Single and paired mutations in a minibinder against a Leuconostoc CHAP domain

A phenylalanine in a target loop, preceded by a tyrosine and a proline, is the most distinctive residue of this site on a CHAP domain-containing protein from Leuconostoc. Around it lie loops rich in serine, threonine and asparagine, and a tryptophan on a helix. All structures described here, and every gain, loss or lack of change in affinity, were computed rather than measured.

Target sequence: TATNGTEMTQNTDNTTNNSNGCSTNVAQGMGTSGAPVKEIPSAYKGKIKDTNFTATSSSNTYPFGQCTWYTYNRVQELGTPVENGLGNGADWGANAKARGYKTDTKPHVGWAVSFSQGADGAEPTYGHVAVVEAISDDKTHFLVSECNVVASGTGTVSFRELTAGQGVTFIQGK

Starting binder, 75 residues: KKFSIEELEEMIKKAQEFLDKGDATDEDYKKIEKEFAEMGIEMANNNKILTPEEMLEEMRGYHKNLQLMLEKAKQ

The two are predicted to dock like this:
């Protein structure tokens, strides 16, 4: 049965068709356990000002529907773009740092987050990247927006709550 | 980089030719990766071994995005 304050995940078929460049098997249990959802969870609705999650850029050269493609678009919409060519989701942290982006091990609203191979349940070959949309009031969790998690390859935006885990890198766009 | 309509059309053509072949090999993928890089697009999976199905899926993603870029460039 469900317990107070705890989301119970009962479905082992949350993943959809995988696509290259981003892990679709990162969806649940990644440091914490919000299942991915297609709408901003109610606890976070008042914390997110810009809700134009489907904005796109004519400068974006990442492949459509991948976590990298989404993250490029979203941080540009938020006013702090990143460059093309940062690699697979797992590569963004190291590549961004090497290219002079500010990085951190703690979440910041509007920053990208890169999950290295295997970190917090990330797929070991490709990893993942997403955008920090909000931080919980007690600062123990953060909400991300992402693609290629629900309905892989289709450009569907979804949200999930995570704890600040080991093996991830937060990247401030410039 | 802002791409011209002509550049986008050339990249779309190359992506479509790769997809039309359908039996992708490592050599085919490395060739199109080099062609994309010469036009200013760095593909994400350049140091991983991909199955043919993975190659086609990646290329569908690039092809689709290029089409969206072309549509926006024409507005």
């Amino acid at each position: 049965t469900a317990t107070n304050g705890t989301e119970m995940t009962q479905n082992t078929d949350n993943t959809t068709n995988n696509s290259n460049g981003c892990s679709t098997n990162v969806a649940q249990g990644m440091g914490t356990s919000g299942a991915p959802v297609k709408e901003i969870p109610s606890a976070y609705k008042g914390k997110i000002k810009d809700t134009n999650f489907t904005a796109t850029s004519s400068s974006n050269t990442y492949p459509f529907g991948q976590c990298t493609w989404y993250t490029y678009n979203r941080v540009q919409e938020l006013g702090t773009p990143v460059e093309n060519g940062l690699g697979n989701g797992a590569d963004w942290g190291a590549n961004a740092k090497a290219r002079g982006y500010k990085t951190d091990t703690k979440p910041h609203v509007g920053w990208a987050v890169s999950f290295s191979q295997g970190a917090d349940g990330a797929e070991p070959t490709y990893g993942h990247v997403a955008v920090v949309e909000a931080i919980s009031d007690d600062k123990t969790h953060f909400l991300v927006s992402e693609c290629n998690v629900v309905a892989s390859g289709t450009g569907t935006v979804s949200f999930r709550e995570l704890t600040a885990g080991q093996g991830v890198t937060f990247i401030q766009g410039k | 980089k802002k791409f011209s309509i002509e550049e986008l059309e050339e990249m779309i053509k190359k992506a479509q030719e790769f997809l039309d072949k359908g039996d992708a090999t490592d050599e085919d993928y490395k060739k199109i990766e080099k062609e994309f890089a010469e036009m200013g697009i760095e593909m994400a999976n350049n140091n991983k071994i991909l199955t043919p199905e993975e190659m086609l899926e990646e290329m569908r993603g690039y092809h689709k995005n290029l089409q969206l870029m072309l549509e926006k460039a024409k507005q």

In the starting model, the binder's third helix ran past target Phe64. Binder Gly61 made a backbone-to-backbone hydrogen bond with that residue, while Lys64, Asn65 and Leu68 packed against it. A binder loop, including residues 41 to 48, reached target Thr61, Gly85, Gly87, Asn88 and Tyr126. All mutations below are in the binder, and each variant was compared with the baseline, the best design up to that point.

G61A with Y62R was computed to be highly unfavorable. Both positions lie in the third helix, where Gly61 had bonded to the target backbone and binder Tyr62 had rested on target Tyr62 and Pro63. The variant could not be placed reliably on the target. A methyl group may obstruct the close approach that glycine allows, and arginine lacks a ring to lay against proline, but either mutation could have been responsible.

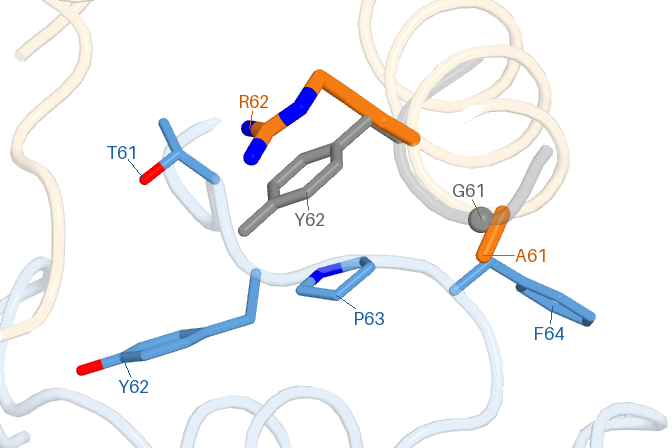
G61A and Y62R laid onto the baseline pose beside target Thr61, Tyr62, Pro63 and Phe64, with old side chains in gray, new ones in orange and target residues in blue. Only one of the repeated predictions is pictured each time, with dashes for its possible hydrogen bonds; only those that persist from model to model count as bonds in the text.

N46H with K72E increased predicted affinity. In the binder loop, Asn46 had made no lasting contact, whereas the larger histidine ring packed against target Thr125. In the third helix, Lys72 had hydrogen-bonded to the backbone of target Thr56; glutamate bonded to the backbone of Ser58 instead and still packed against that serine. The added loop contact was a plausible source of the gain, although this pair alone could not establish it. Both mutations were carried into the new baseline.

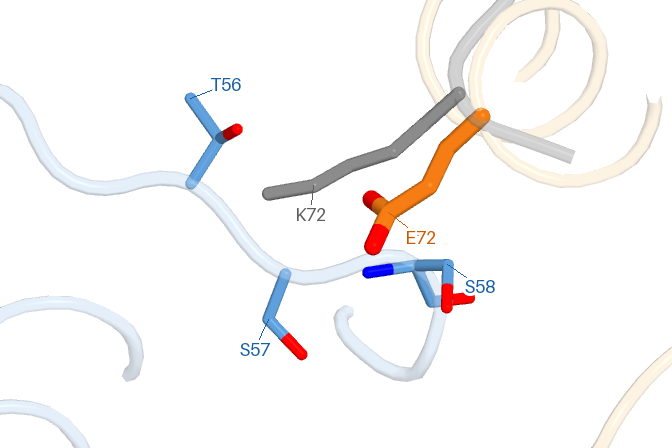
K72E beside target Thr56, Ser57 and Ser58.

F3Y with L50F was predicted to be neutral. Binder Phe3, in a loop near the N terminus, had packed against target Thr61, and tyrosine only grazed it. At loop position 50, leucine had brushed target Tyr126, and phenylalanine brushed both Tyr126 and Ser19. Such light, peripheral contacts probably contributed little, and neither mutation was kept.

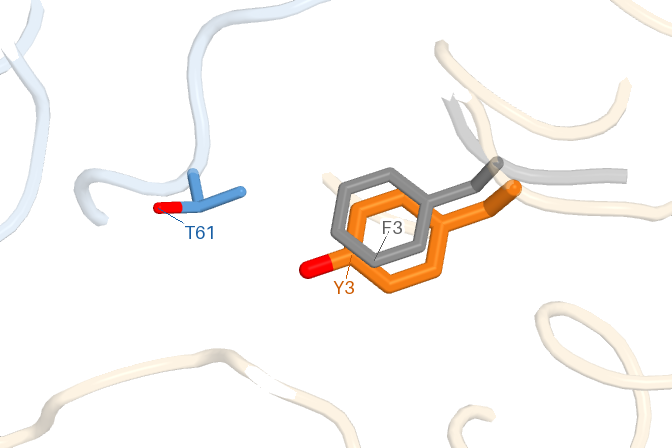
F3Y beside target Thr61.

The variant carrying E58K and K64D was predicted to bind far more weakly. In the third helix, Glu58 had lain at the fringe of target Ser19 and Pro63, while Lys64 had packed against target Phe64. No dependable binding mode emerged for the variant. Aspartate lacks the long hydrocarbon stem with which lysine can cover an aromatic ring, which may explain the loss, though the charge reversal at position 58 could also have contributed.

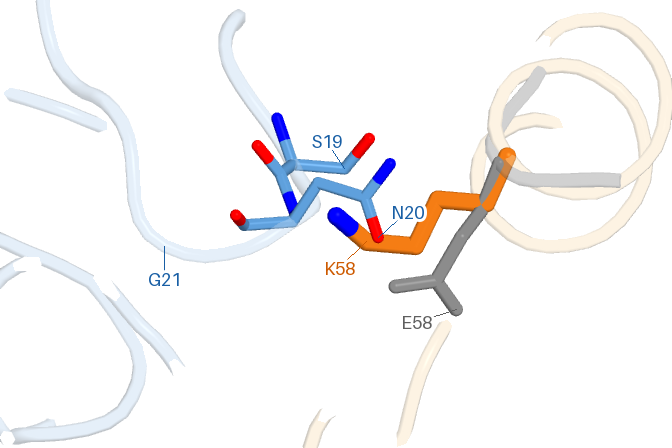
E58K laid onto the baseline pose near target Ser19, Asn20 and Gly21.

G61A with N65D sharply decreased predicted affinity. Besides the backbone bond of Gly61, this pair affected binder Asn65, which had hydrogen-bonded to target Trp69 and to the backbone of target Asn60 and Tyr62 while packing against Phe64. The modelled complex was too uncertain to assign new contacts. An asparagine amide both donates and accepts hydrogen bonds, whereas charged aspartate can only accept them and is costly to bury. Its effect could not be separated from that of the alanine.

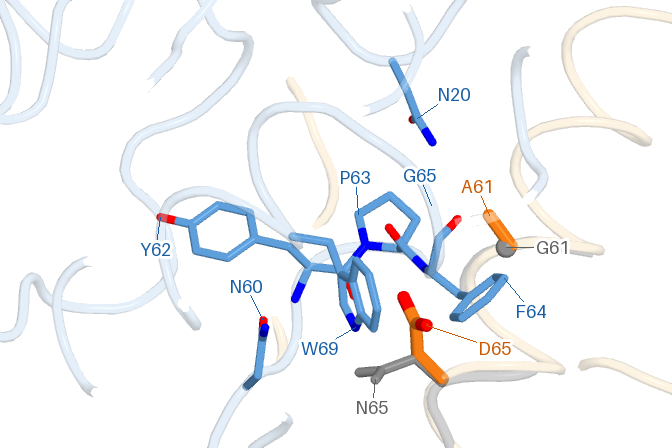
N65D and G61A laid onto the baseline pose among target Asn60, Tyr62, Pro63, Phe64 and Trp69.

E42M with H46D, both in the binder loop, was predicted to be strongly deleterious. Glu42 had packed against target Gly85, which methionine scarcely reached, and aspartate at position 46 lost the histidine's contact with target Thr125 without forming a stable replacement. The binder also shifted on the target. The loop had apparently loosened its hold, through either mutation or both.

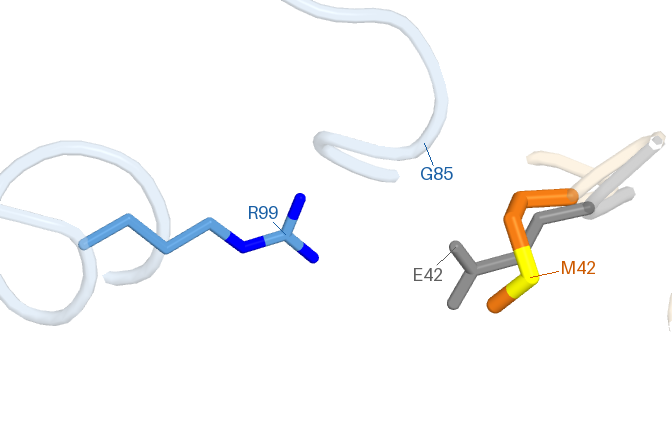
E42M near target Gly85 and Arg99.

N47W with G61M was computed to be very unfavorable. Binder Asn47, in the loop, had only skimmed target Pro124 and Thr125, whereas Gly61 sat directly against the backbone of target Phe64. The variant had no well-defined position on the target. As with alanine, a side chain at position 61 may have held the two backbones apart, although the bulky tryptophan was a possible second cause.

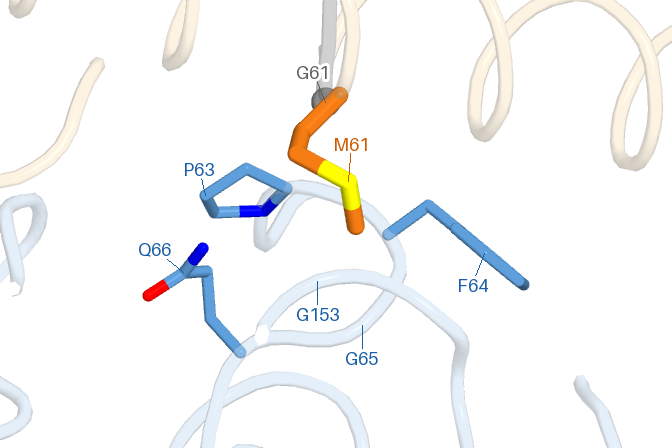
G61M laid onto the baseline pose beside target Pro63, Phe64, Gly65 and Gln66.

Predicted affinity decreased greatly with N65I and E72Q, both in the third helix. Isoleucine has no side-chain group to reproduce the hydrogen bonds of Asn65 with target Asn60, Tyr62 and Trp69. Glutamine, by contrast, could in principle still accept a bond from the target Ser58 backbone, as Glu72 had. No credible complex was obtained, so position 65 was the likelier culprit on chemical grounds only.

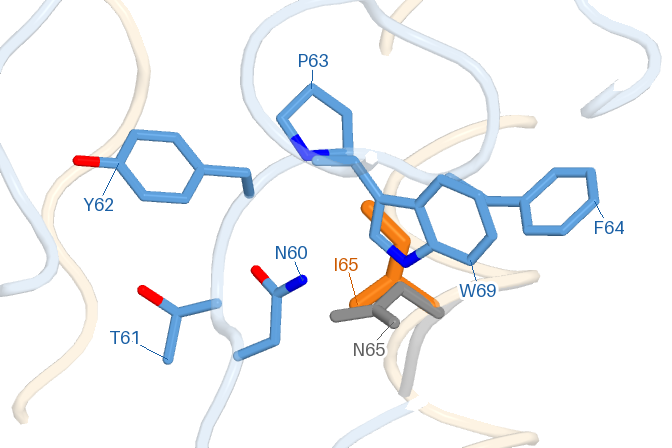
N65I laid onto the baseline pose among target Asn60, Tyr62, Phe64 and Trp69.

N65F on its own was predicted to be severely deleterious. The variant found no reliable placement, and here the loss could be assigned to one position. Although target Phe64 and Trp69 make the surroundings look hospitable to another ring, Asn65 had been satisfying polar groups on the tryptophan and the nearby backbone. Phenylalanine would leave these without a partner and probably crowd the space.

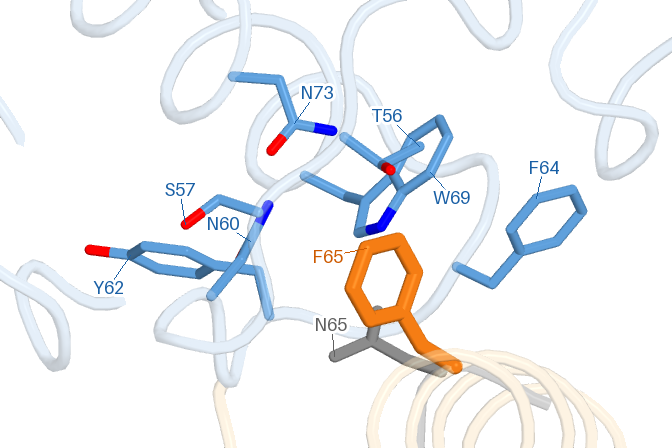
N65F laid onto the baseline pose among target Asn60, Tyr62, Phe64, Trp69 and Asn73.

The single loop mutation N45K was predicted to make binding much weaker. Lysine retained the backbone hydrogen bond that Asn45 had made with target Asn88, while the binder shifted and its Asn65 gained packing against target Trp69. These contacts did not explain the loss. The asparagine may have helped to shape the binder's own loop.

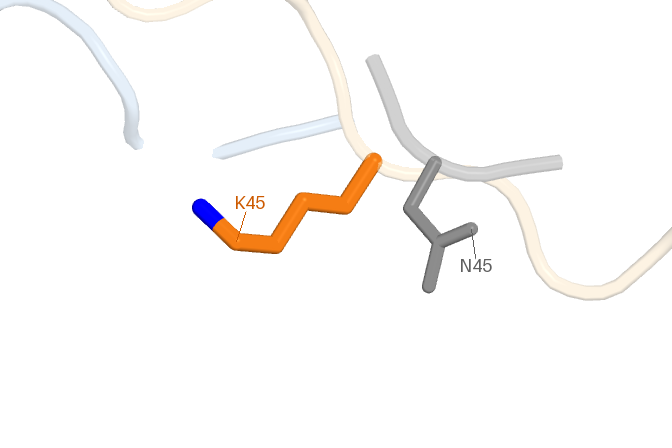
N45K, with no target residue close enough to be drawn.

F3H with M69Y produced a large decrease in predicted affinity. Binder Phe3 had rested against target Thr61, and Met69, in the third helix, against target Ser58; where their replacements sat could not be determined with confidence. A rigid tyrosine may fit poorly where flexible methionine had followed the target loop. Histidine is also more polar than either ring previously placed at position 3, so the cause remained open.

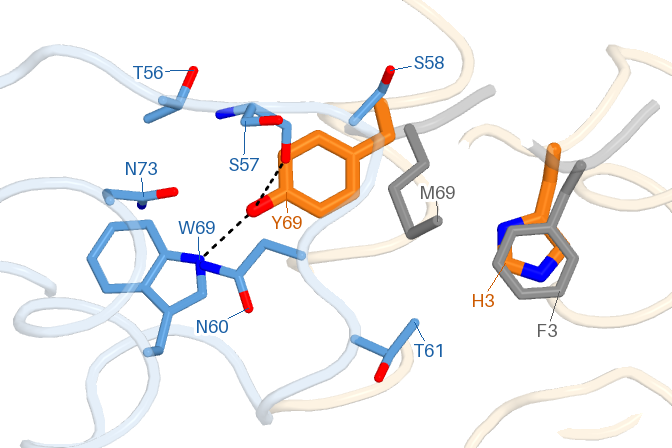
M69Y and F3H near target Ser58, Asn60, Thr61 and Trp69.

E54M with Y62W, both in the third helix, was computed to be strongly unfavorable. In the baseline, Glu54 had packed against target Ser19 and hydrogen-bonded to Tyr126; methionine only packed, against Thr125 and Tyr126. Tryptophan kept the binder tyrosine's contacts with target Tyr62 and Pro63 and extended to Thr61. Elsewhere, binder Leu50 settled against target Tyr126, but Asn65 lost its bond to target Trp69. The added packing apparently failed to compensate for the lost hydrogen bonds.

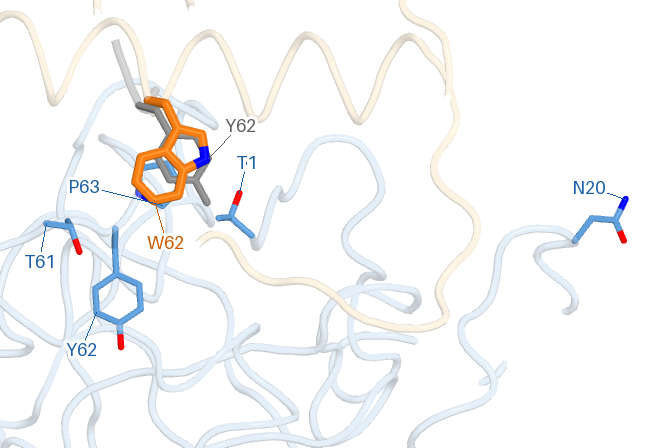
Y62W beside target Thr61, Tyr62 and Pro63.

Combining N45H with N65I was predicted to weaken binding greatly. The binder adopted a different orientation, in which His45 lay against target Asn11 and Ser19 rather than bonding to Asn88. Ile65 packed against target Phe64, Trp69 and Gly155 but made none of the asparagine's hydrogen bonds. This suggested that those bonds helped to set the binder's orientation, though both positions had changed.

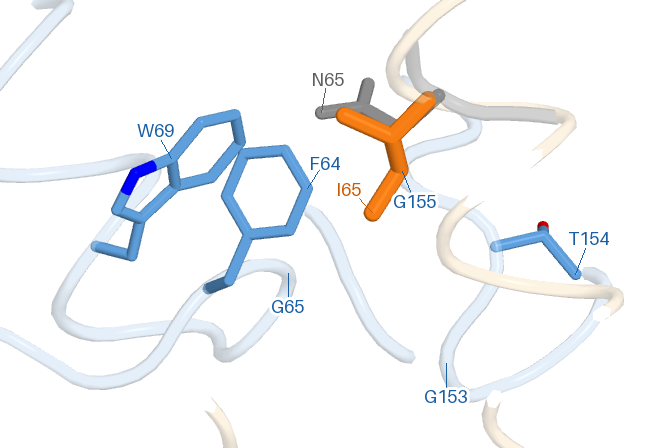
N65I among target Phe64, Trp69 and Gly155, with the old binder laid onto the new pose.

E58Q with K64F decreased predicted affinity. Binder Gln58 remained peripheral, brushing target Asn20, Gly21, Pro63 and Gln66, and the new phenylalanine packed against target Phe64, as lysine had. The contacts offered no clear reason for the decrease, but pairing two aromatic rings brought no net benefit in this combination.

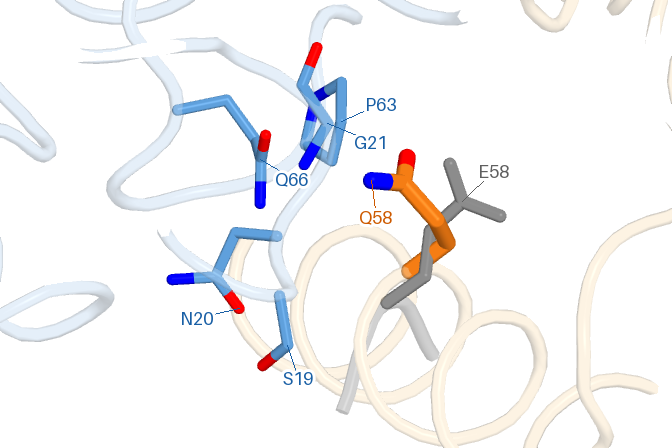
E58Q near target Ser19, Asn20, Gly21, Pro63 and Gln66.

With E72K, the binder was predicted to bind more tightly. Glutamate had packed against target Ser58 and bonded to its backbone; the restored lysine hydrogen-bonded to target Thr56 instead, and the binder shifted. A long side chain that donates hydrogen bonds may suit this hydroxyl-rich loop better than an acceptor does. The reversion was kept, and it pointed to N46H as the source of the earlier gain.

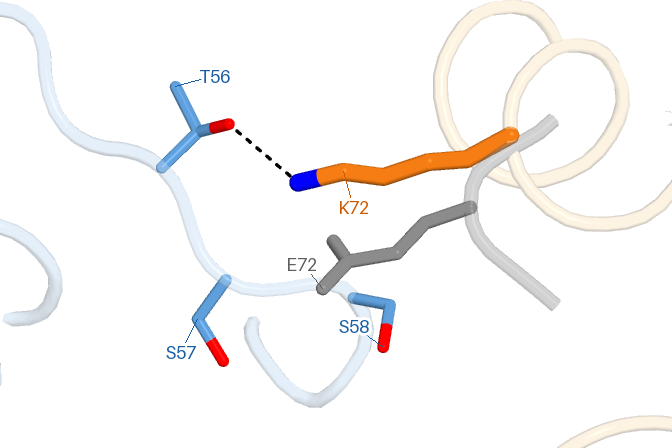
E72K beside target Thr56, Ser57 and Ser58.

This variant was the best design overall: KKFSIEELEEMIKKAQEFLDKGDATDEDYKKIEKEFAEMGIEMANHNKILTPEEMLEEMRGYHKNLQLMLEKAKQ

It differed from the starting binder only by N46H, yet its predicted affinity was much higher, and its interface was modelled with confidence. His46 now hydrogen-bonded to target Asn88 and packed against Tyr126. Binder Lys48 lay against target Thr125, and Glu57 bonded to target Ser19.

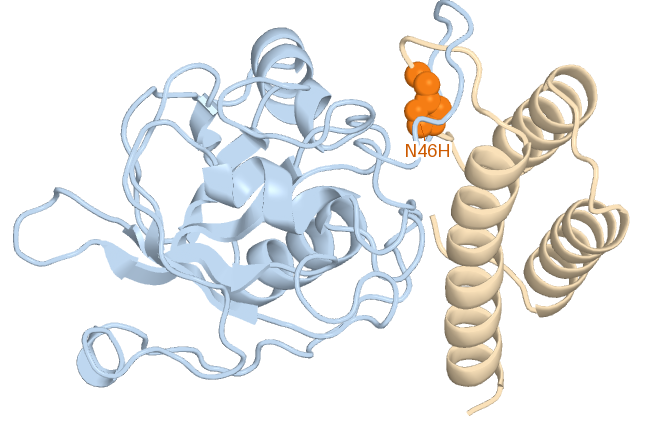
The final complex, with the target in pale blue, the binder in pale orange and the side chain that differs from the start as orange spheres.

For this target, the predictions favor a helix held close to target Phe64. Binder position 65 calls for asparagine, whose small amide bonds to target Trp69 and the adjacent backbone. Position 61 appears to need glycine, although its replacements were never tested alone. Around this core, the favored design has tyrosine at binder position 62 against target Pro63, the aliphatic portions of Lys64 and Leu68 against target Phe64, flexible Met69 against target Ser58, and Lys72 reaching target Thr56. In the binder loop, the predictions favor retaining Asn45 and placing histidine, a ring that can both pack and hydrogen-bond, at position 46 near target Asn88 and Tyr126. Peripheral positions 3 and 50 tolerated a pair of aromatic substitutions without gain. The predictions argue against a side chain at position 61, an acidic or hydrophobic residue at 65, lysine at 45, and trading hydrogen bonds for extra bulk.